# Binder edits against a Pseudomonas DUF7693 protein

The target is a DUF7693 domain-containing protein from Pseudomonas.

Target sequence: MKTLTTREVYQQLRDAAMGTRPLRRVGQTSQNGLQNVDIDGWLLTLEVIENSPNRCLHCLCPDGREGSFESWLRTDPVSLLSGWEDAQIERLLGEAAESDTELQGAGRL

Starting minibinder: SLEFRREKQYTIEFAEHAINYVRDLLPEKRARKPVKQLKALLQQAKQAETSAELEAIKKQILAINKPVHREAQANQ

Predicted complex (target, then binder):
Amino acid sequence: MKTLTTREVYQQLRDAAMGTRPLRRVGQTSQNGLQNVDIDGWLLTLEVIENSPNRCLHCLCPDGREGSFESWLRTDPVSLLSGWEDAQIERLLGEAAESDTELQGAGRL
Amino acid sequence: SLEFRREKQYTIEFAEHAINYVRDLLPEKRARKPVKQLKALLQQAKQAETSAELEAIKKQILAINKPVHREAQANQ
Repeated sequence: MKTLTTREVYQQLRDAAMGTRPLRRVGQTSQNGLQNVDIDGWLLTLEVIENSPNRCLHCLCPDGREGSFESWLRTDPVSLLSGWEDAQIERLLGEAAESDTELQGAGRL
Repeated sequence: SLEFRREKQYTIEFAEHAINYVRDLLPEKRARKPVKQLKALLQQAKQAETSAELEAIKKQILAINKPVHREAQANQ
């Protein structure tokens, strides 16, 4: 119960893609292409390329469990997205870019 | 038009993914009704001729997905 599985984090991304959980950007995308997102209280650090998710590097869920790219050795949550799901996350990241927190672009959790 | 074709393809795929989503979240008996509704919406999306039809179909898919997600969360 200490470490999030790849599937648990993928399910949050899938819920966001299906519209059943809100996704918000937290801060700006870093120079290294890292974007923090909040999915209904789940905090993910995504590596993005032109708003398209490439890898999920870290997740903290509301109950305090965590997962990281290292803990998911072969399969990270983004790798489980279908092409359609991937495209929806890209759309949501692009739409969320206008809402918040340009002033907080350097923050990491 | 190209924009309409893309919206239509998106709506078809949304319905297809929603069917799988419901089947993954609910036991087979409880999934029967929403899957039947989503299959009907899938066929409507394939036959749609206007963006207004596609928009209505997308809203109906979401209206099915949300209660299913709530039920699945309550049982977990």

Every structure and binding outcome here is predicted by computation, and none is measured.

1. With the starting design as the template, is the Y21K mutant predicted to bind more tightly or more loosely? Far more loosely. Y21, on the binder's helix 1, lies against target R14, M18 and T20 and hydrogen-bonds to D15 and T20. With lysine there, no reliable bound arrangement emerges. Lysine could in principle pair with D15, but it probably cannot replace the ring's broad surface, and it brings positive charge near R14. The template stays.

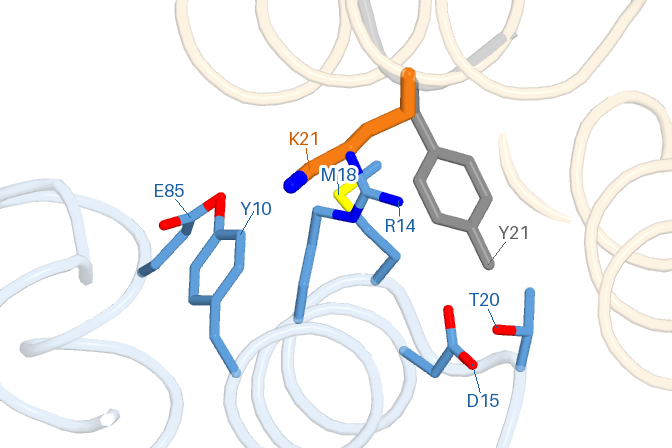
Y21K overlaid on the template's pose near target R14, D15, M18 and T20, with the old side chain gray, the new one orange and target residues blue. Throughout, dashed lines are the polar contacts of just the one model drawn; only those that persist from model to model count as bonds in the text.

2. Could K66N cost the binder some of its predicted grip? Yes, the grip loosens, so the edit is dropped. On helix 3, both lysine and asparagine only graze target G19 and T20, so the local contacts explain little. Elsewhere, binder H17 loses its packing against target M18, which suggests an indirect effect on how the helices sit.

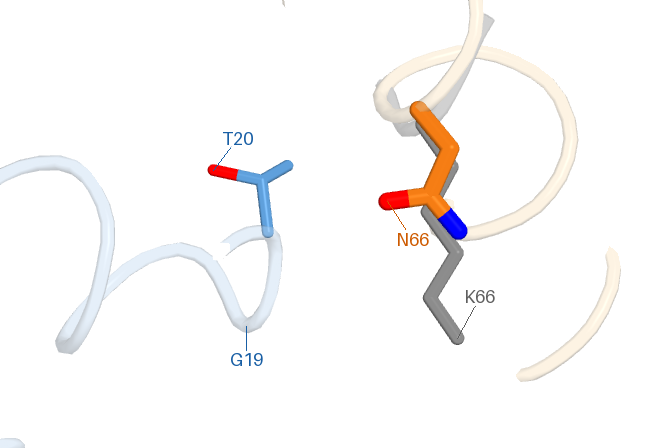
K66N beside target G19 and T20.

3. How would Y10F/H17N change the binder's modelled engagement? It strengthens engagement, and this mutant becomes the template. Both edits lie on helix 1. F10 keeps the tyrosine's packing against target W84 and Q88, while N17 still meets M18 and W84 but lacks the histidine's hydrogen bond to S82. These contacts do not account for the gain, and neither edit can be credited alone.

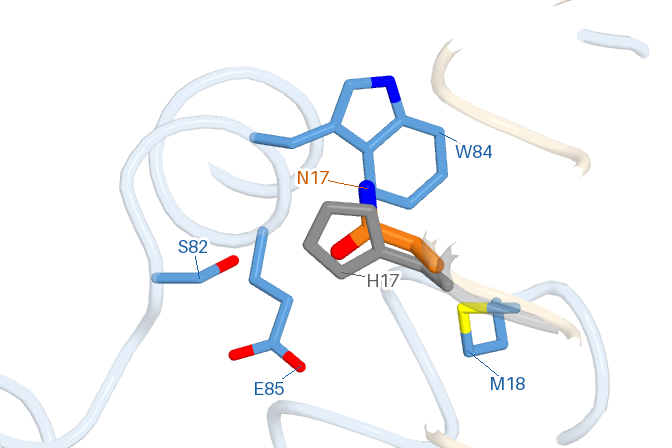
H17N among target M18, S82, W84 and E85.

4. If we make E13T/N17Y/D24E, do we lose predicted affinity? Yes, it falls steeply, and the template is retained. Along helix 1, T13 trades packing on target W84 for a hydrogen bond, and Y17 adds one to target E85. However, E24 loses the salt bridge and packing that D24 has with target R14, and binder H69 loses its hydrogen bond to target R21. The losses plausibly outweigh the new bonds: keeping a negative charge does not guarantee keeping a salt bridge.

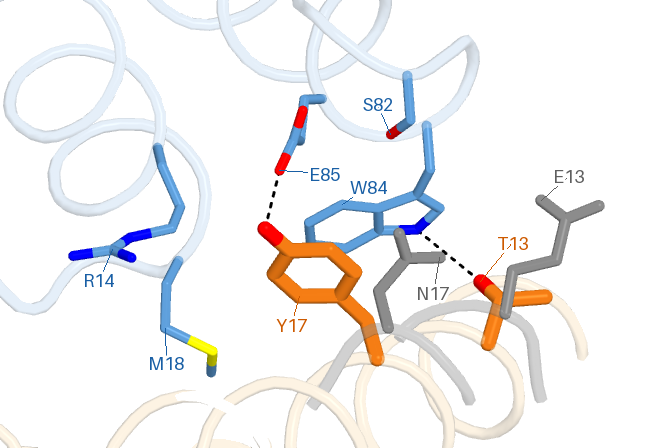
N17Y and E13T with target R14, M18, S82, W84 and E85.

5. Relative to the template, is A18I/K66R expected to be a tighter or a looser binder? Much looser, with no dependable placement on the target, so neither edit is kept. In the template, A18 on helix 1 just brushes target M18, and K66 skims G19 and T20. Isoleucine may crowd a space suited to alanine, though the arginine could also be responsible.

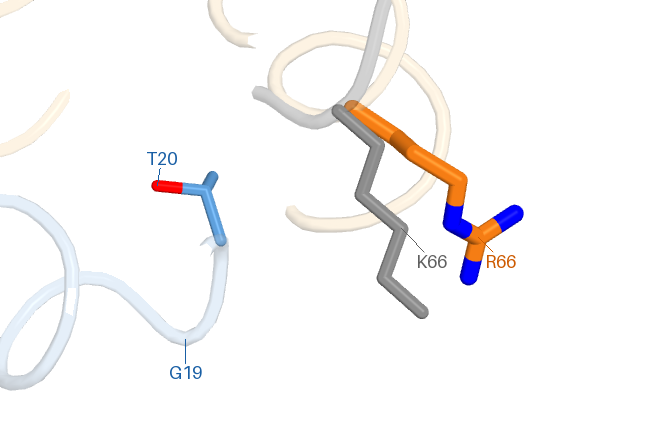
K66R overlaid on the template's pose beside target G19 and T20.

6. Could A18I/N65S/H69F loosen the computed grip? Yes, severely, and the template stands. On helix 3, N65 only grazes target M18 and T20, whereas H69 hydrogen-bonds to D15 and R21 and rests against T20 and R21. The mutant gives no trustworthy complex to compare. A18I is a suspect because the previous mutant shares it, but neither mutant isolates it.

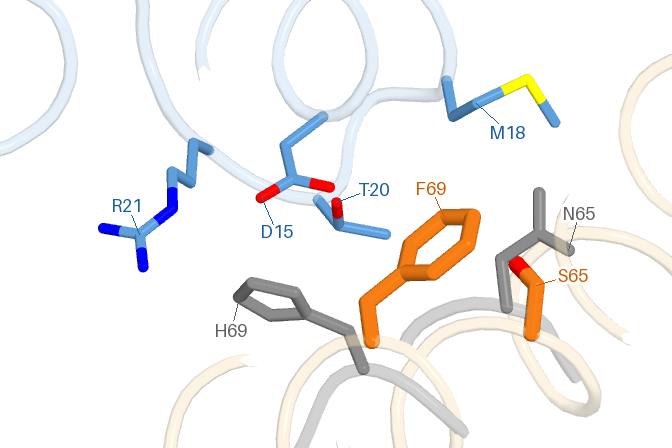
H69F and N65S overlaid on the template's pose near target D15, M18, T20 and R21.

7. What would N17W/H69N do to predicted engagement? It weakens engagement greatly, leaving the binder's position uncertain, and both edits are discarded. Tryptophan may be too bulky where N17 meets target M18 and W84. The shorter N69 may also fail to reach target D15 and R21 as histidine does. The two effects cannot be separated here.

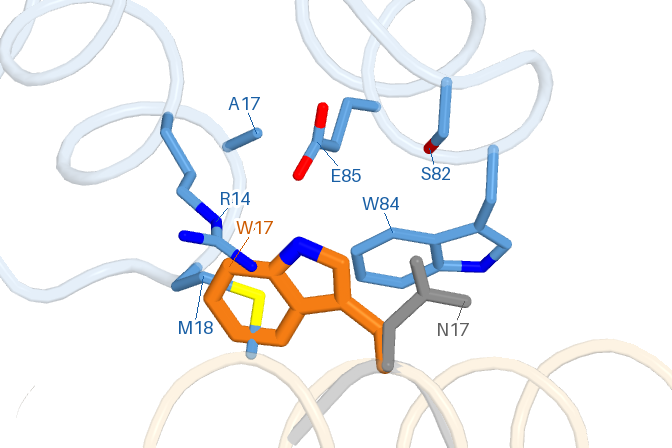
N17W overlaid on the template's pose near target M18, S82, W84 and E85.

8. If we make K66M alone, does predicted affinity suffer? Yes, heavily, and K66 stays. No convincing complex forms in the model, although the lysine hardly meets target G19 and T20. Such light contacts do not explain the loss. Methionine is similarly long but uncharged, as is the shorter asparagine, so the charge may matter indirectly.

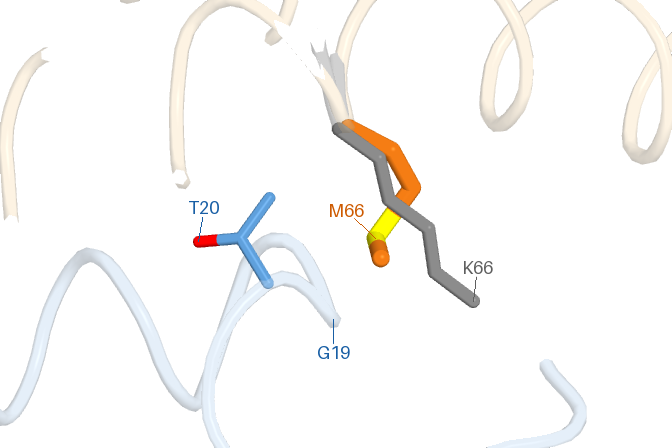
K66M overlaid on the template's pose next to target G19 and T20.

9. Is the F14I mutant modelled as tighter or looser than the template? Far looser, with no settled binding position, so F14 remains. Its ring projects from helix 1 onto target M18 and W84. Isoleucine is also hydrophobic, but it branches close to the backbone and probably fits poorly where a flat ring lies comfortably.

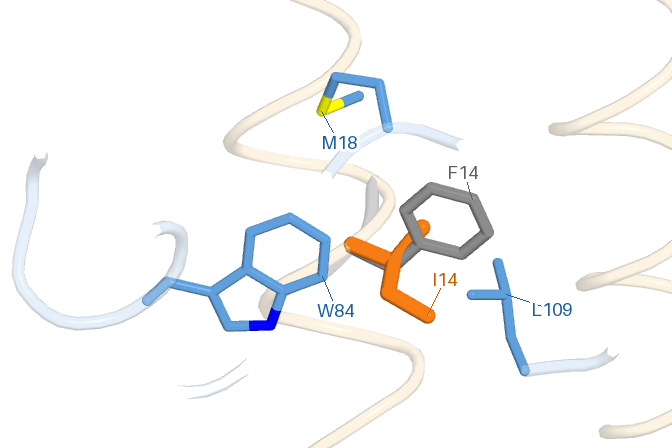
F14I overlaid on the template's pose near target M18, W84 and L109.

10. Could F10Q cost the binder some grip? No, the predicted grip tightens, and this mutant becomes the template. Where phenylalanine simply leans on target W84 and Q88, Q10 hydrogen-bonds to both and also has a backbone hydrogen bond with W84. Elsewhere, binder N17 gains a hydrogen bond to target S82, and binder N65 gains one to the backbone of target M18. A flexible amide seems to suit the polar groups here better than a ring does.

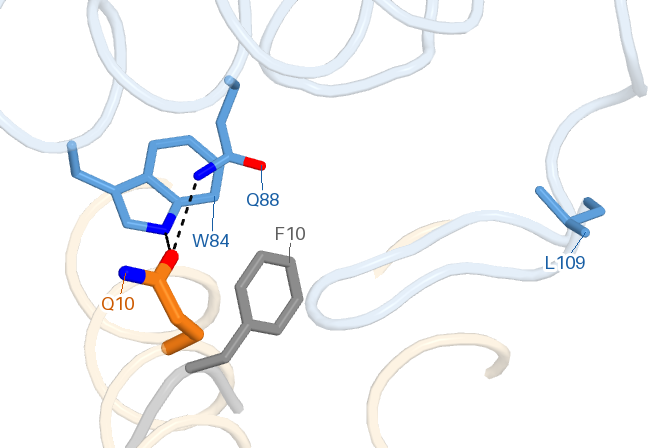
F10Q with target W84, Q88 and L109.

11. How would Q10R/F14L/Y21M alter computed engagement? It weakens engagement sharply, and the template is unchanged. The edits replace the amide bonded to target W84 and Q88, the ring on M18 and W84, and the tyrosine bonded to D15 and T20. The mutant cannot be placed reliably, and any of these helix 1 changes could contribute.

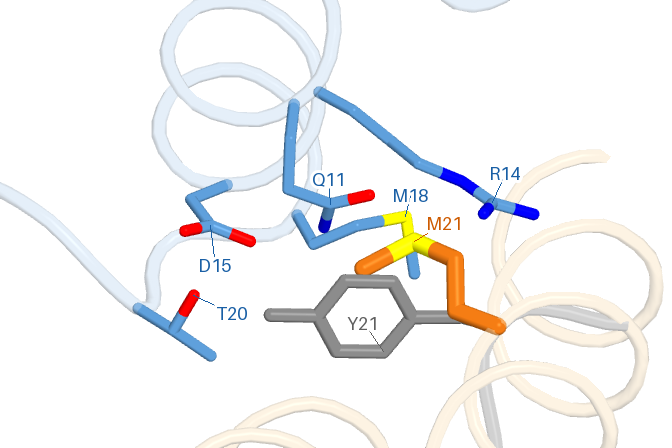
Y21M overlaid on the template's pose near target Q11, R14, D15, M18 and T20.

12. Do we lose predicted affinity with A18F? Yes, a great deal, so alanine is kept. A18 makes only glancing contact with target M18, yet a large ring there yields no credible complex. Together with both mutants carrying A18I, this suggests that position 18 has little spare room. A light contact need not mean a cavity waiting to be filled.

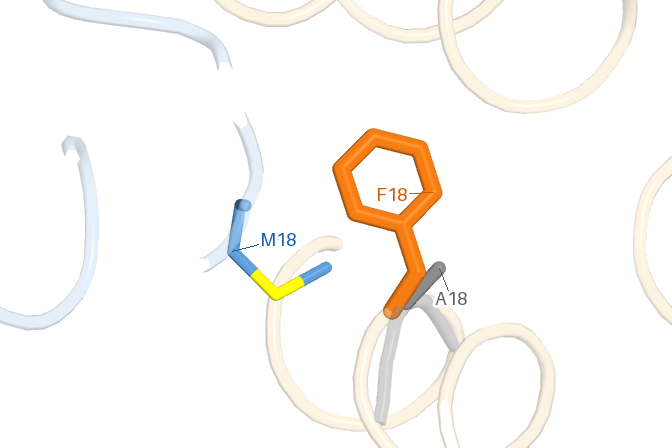
A18F overlaid on the template's pose beside target M18.

13. Should we expect N17D/K58R to bind more tightly or more loosely than the template? More loosely, and the edits are set aside. D17 keeps the hydrogen bond to target S82 and the packing on W84, and adds contact with M18, but its negative charge lies close to target E85. Repulsion is the likely cause, since neither residue at position 58 on helix 3 touches the target steadily, although K58R is not ruled out.

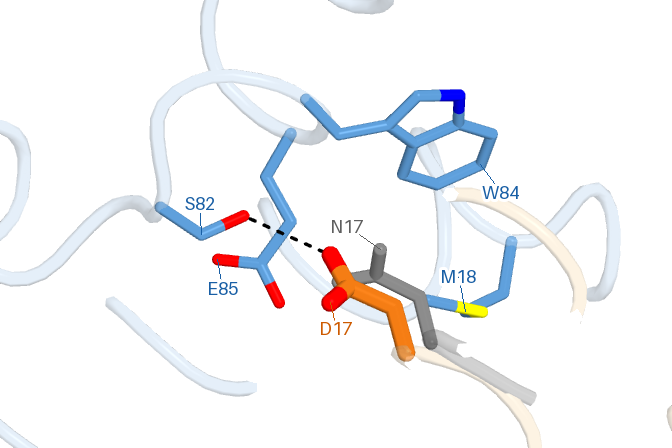
N17D among target M18, S82, W84 and E85.

14. Might F14Y weaken the modelled grip? No, the grip stays about as before, and so the template is retained. Tyrosine preserves the ring's packing on target M18 and W84 and adds a hydrogen bond to the M18 backbone. Meanwhile, binder N65 loses its own bond to that backbone, and Q10 loses its backbone bond with W84. The gain and losses appear to cancel.

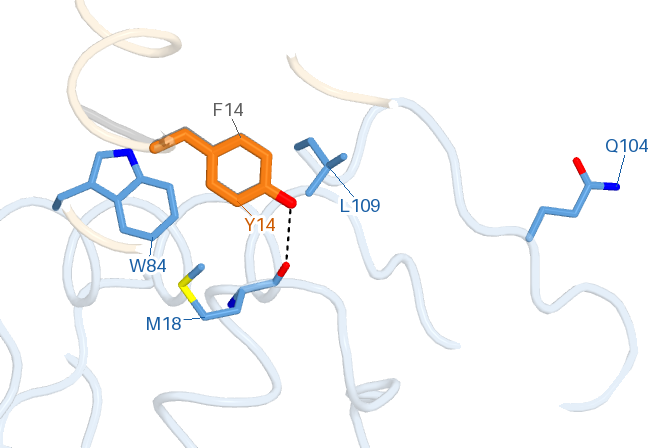
F14Y with target M18, W84, Q104 and L109.

15. How would F14Y/N17H/N65L change predicted engagement? It strengthens engagement, and all three edits enter the template. Y14 again bonds to the backbone of target M18, while L65 packs against M18 in place of asparagine's hydrogen bond. H17 covers M18 as well as W84, though the bond to target S82 and Q10's backbone bond disappear. As F14Y alone is neutral, the gain seems to need at least one companion edit. Perhaps tyrosine satisfies the M18 backbone and frees position 65 for hydrophobic packing.

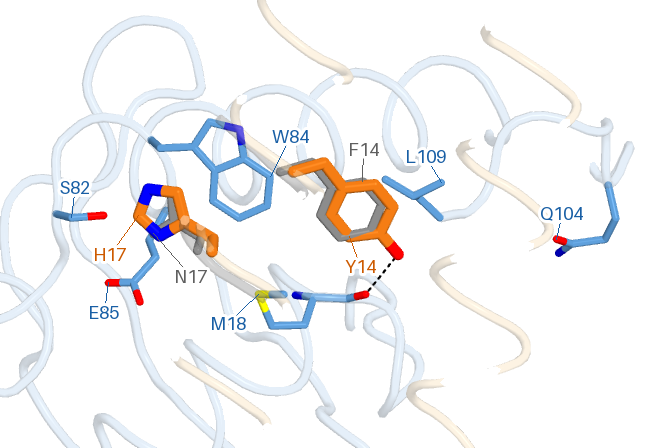
N17H and F14Y with target M18, S82, W84 and E85.

16. If we make H17L/L65N, does computed affinity drop? Yes, it falls, and the template holds. L17 still touches target W84 but no longer M18, and N65 merely skims M18 and T20. Binder Q10 regains its backbone bond with W84 without making up the difference. Both edits thin the packing around M18, a plausible shared cause.

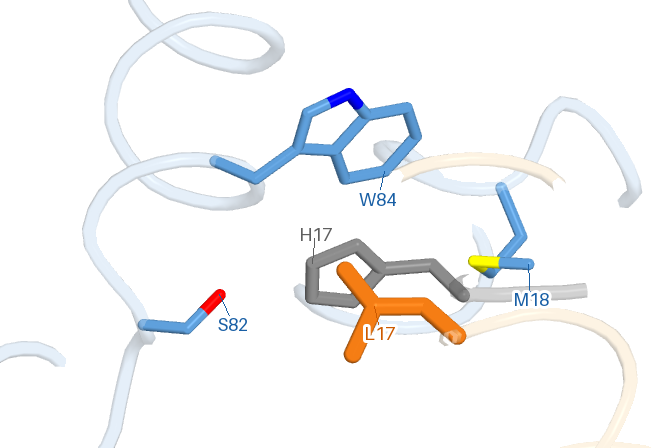
H17L near target M18, S82 and W84.

17. Against the template, is H69F a tighter or a looser binder in the model? Neither; predicted affinity is about the same, and H69 stays. Phenylalanine keeps the packing on target T20 and R21 and rests against D15 instead of hydrogen-bonding to it, while Q10 recovers its backbone bond with target W84. Either ring seems adequate, which hints that H69F is not the main problem in mutant 6, although the template there differs.

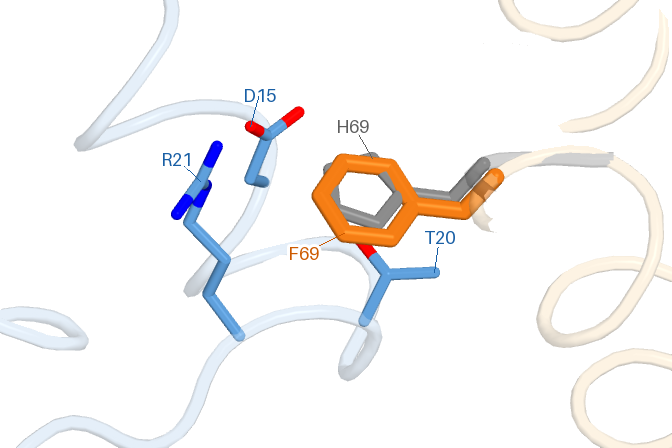
H69F beside target D15, T20 and R21.

18. Could Q10G/Y14G/K66Q cost some predicted grip? Yes, the grip loosens, and the edits are not adopted. G10 has a backbone hydrogen bond with target W84 but loses the bond to Q88. G14 scarcely reaches target M18 and W84, and Q66 only grazes T20. Lost ring packing probably contributes, as may glycine's tendency to destabilize helices. Still, the setback is smaller than with F14I, so an ill-fitting side chain may cost more than an absent one.

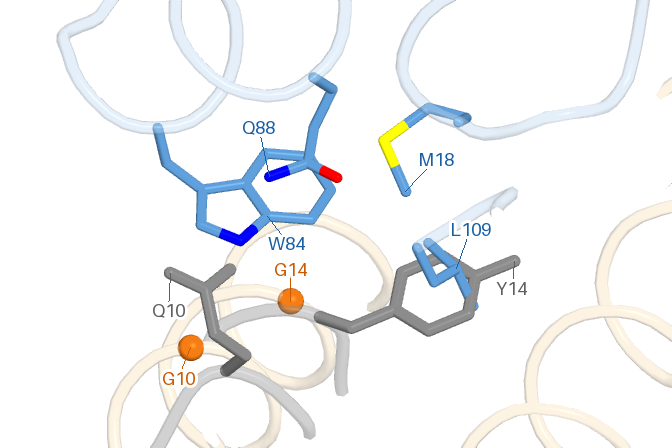
Y14G and Q10G with target M18, W84, Q88 and L109.

The best design overall is mutant 15, which differs from the start by Y10Q/F14Y/N65L. It is predicted to bind far better than the start, and its interface is modelled with confidence.

Final sequence: SLEFRREKQQTIEYAEHAINYVRDLLPEKRARKPVKQLKALLQQAKQAETSAELEAIKKQILAILKPVHREAQANQ

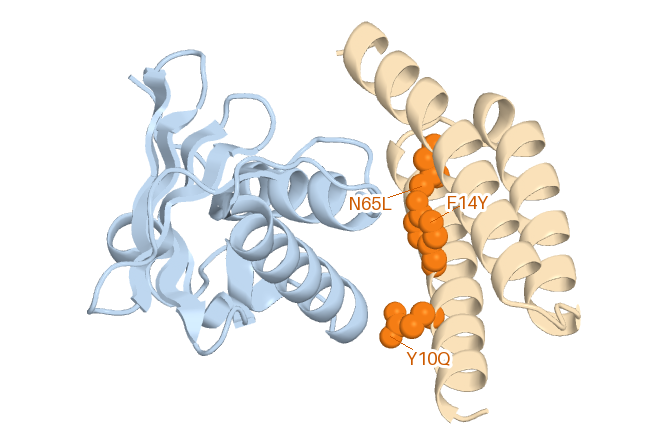
The final complex, with the target pale blue, the binder pale orange and the side chains of Y10Q/F14Y/N65L as orange spheres.

The predictions favor a binder that surrounds target M18 and W84 with packing and makes polar contacts on either side. On helix 1, that means glutamine at 10 to bond with target Q88, an aromatic ring at 14, and a medium-sized polar residue, histidine or asparagine, at 17. Further along, they favor keeping Y21, which packs on target R14, M18 and T20 while bonding to D15 and T20, and D24, which pairs with R14. On helix 3, leucine at 65 suits target M18 when accompanied by binder Y14 and H17, and position 69 accepts histidine or phenylalanine. Binder E13 and L62 add packing on target W84 and G19, respectively, though neither is tested alone.

The predictions disfavor bulk at binder position 18, isoleucine at 14, lysine at 21, and replacing K66 despite its faint contacts. On the less direct evidence of combined edits, they also argue against large aromatics at 17, negative charge there beside target E85, and any thinning of the packing around M18.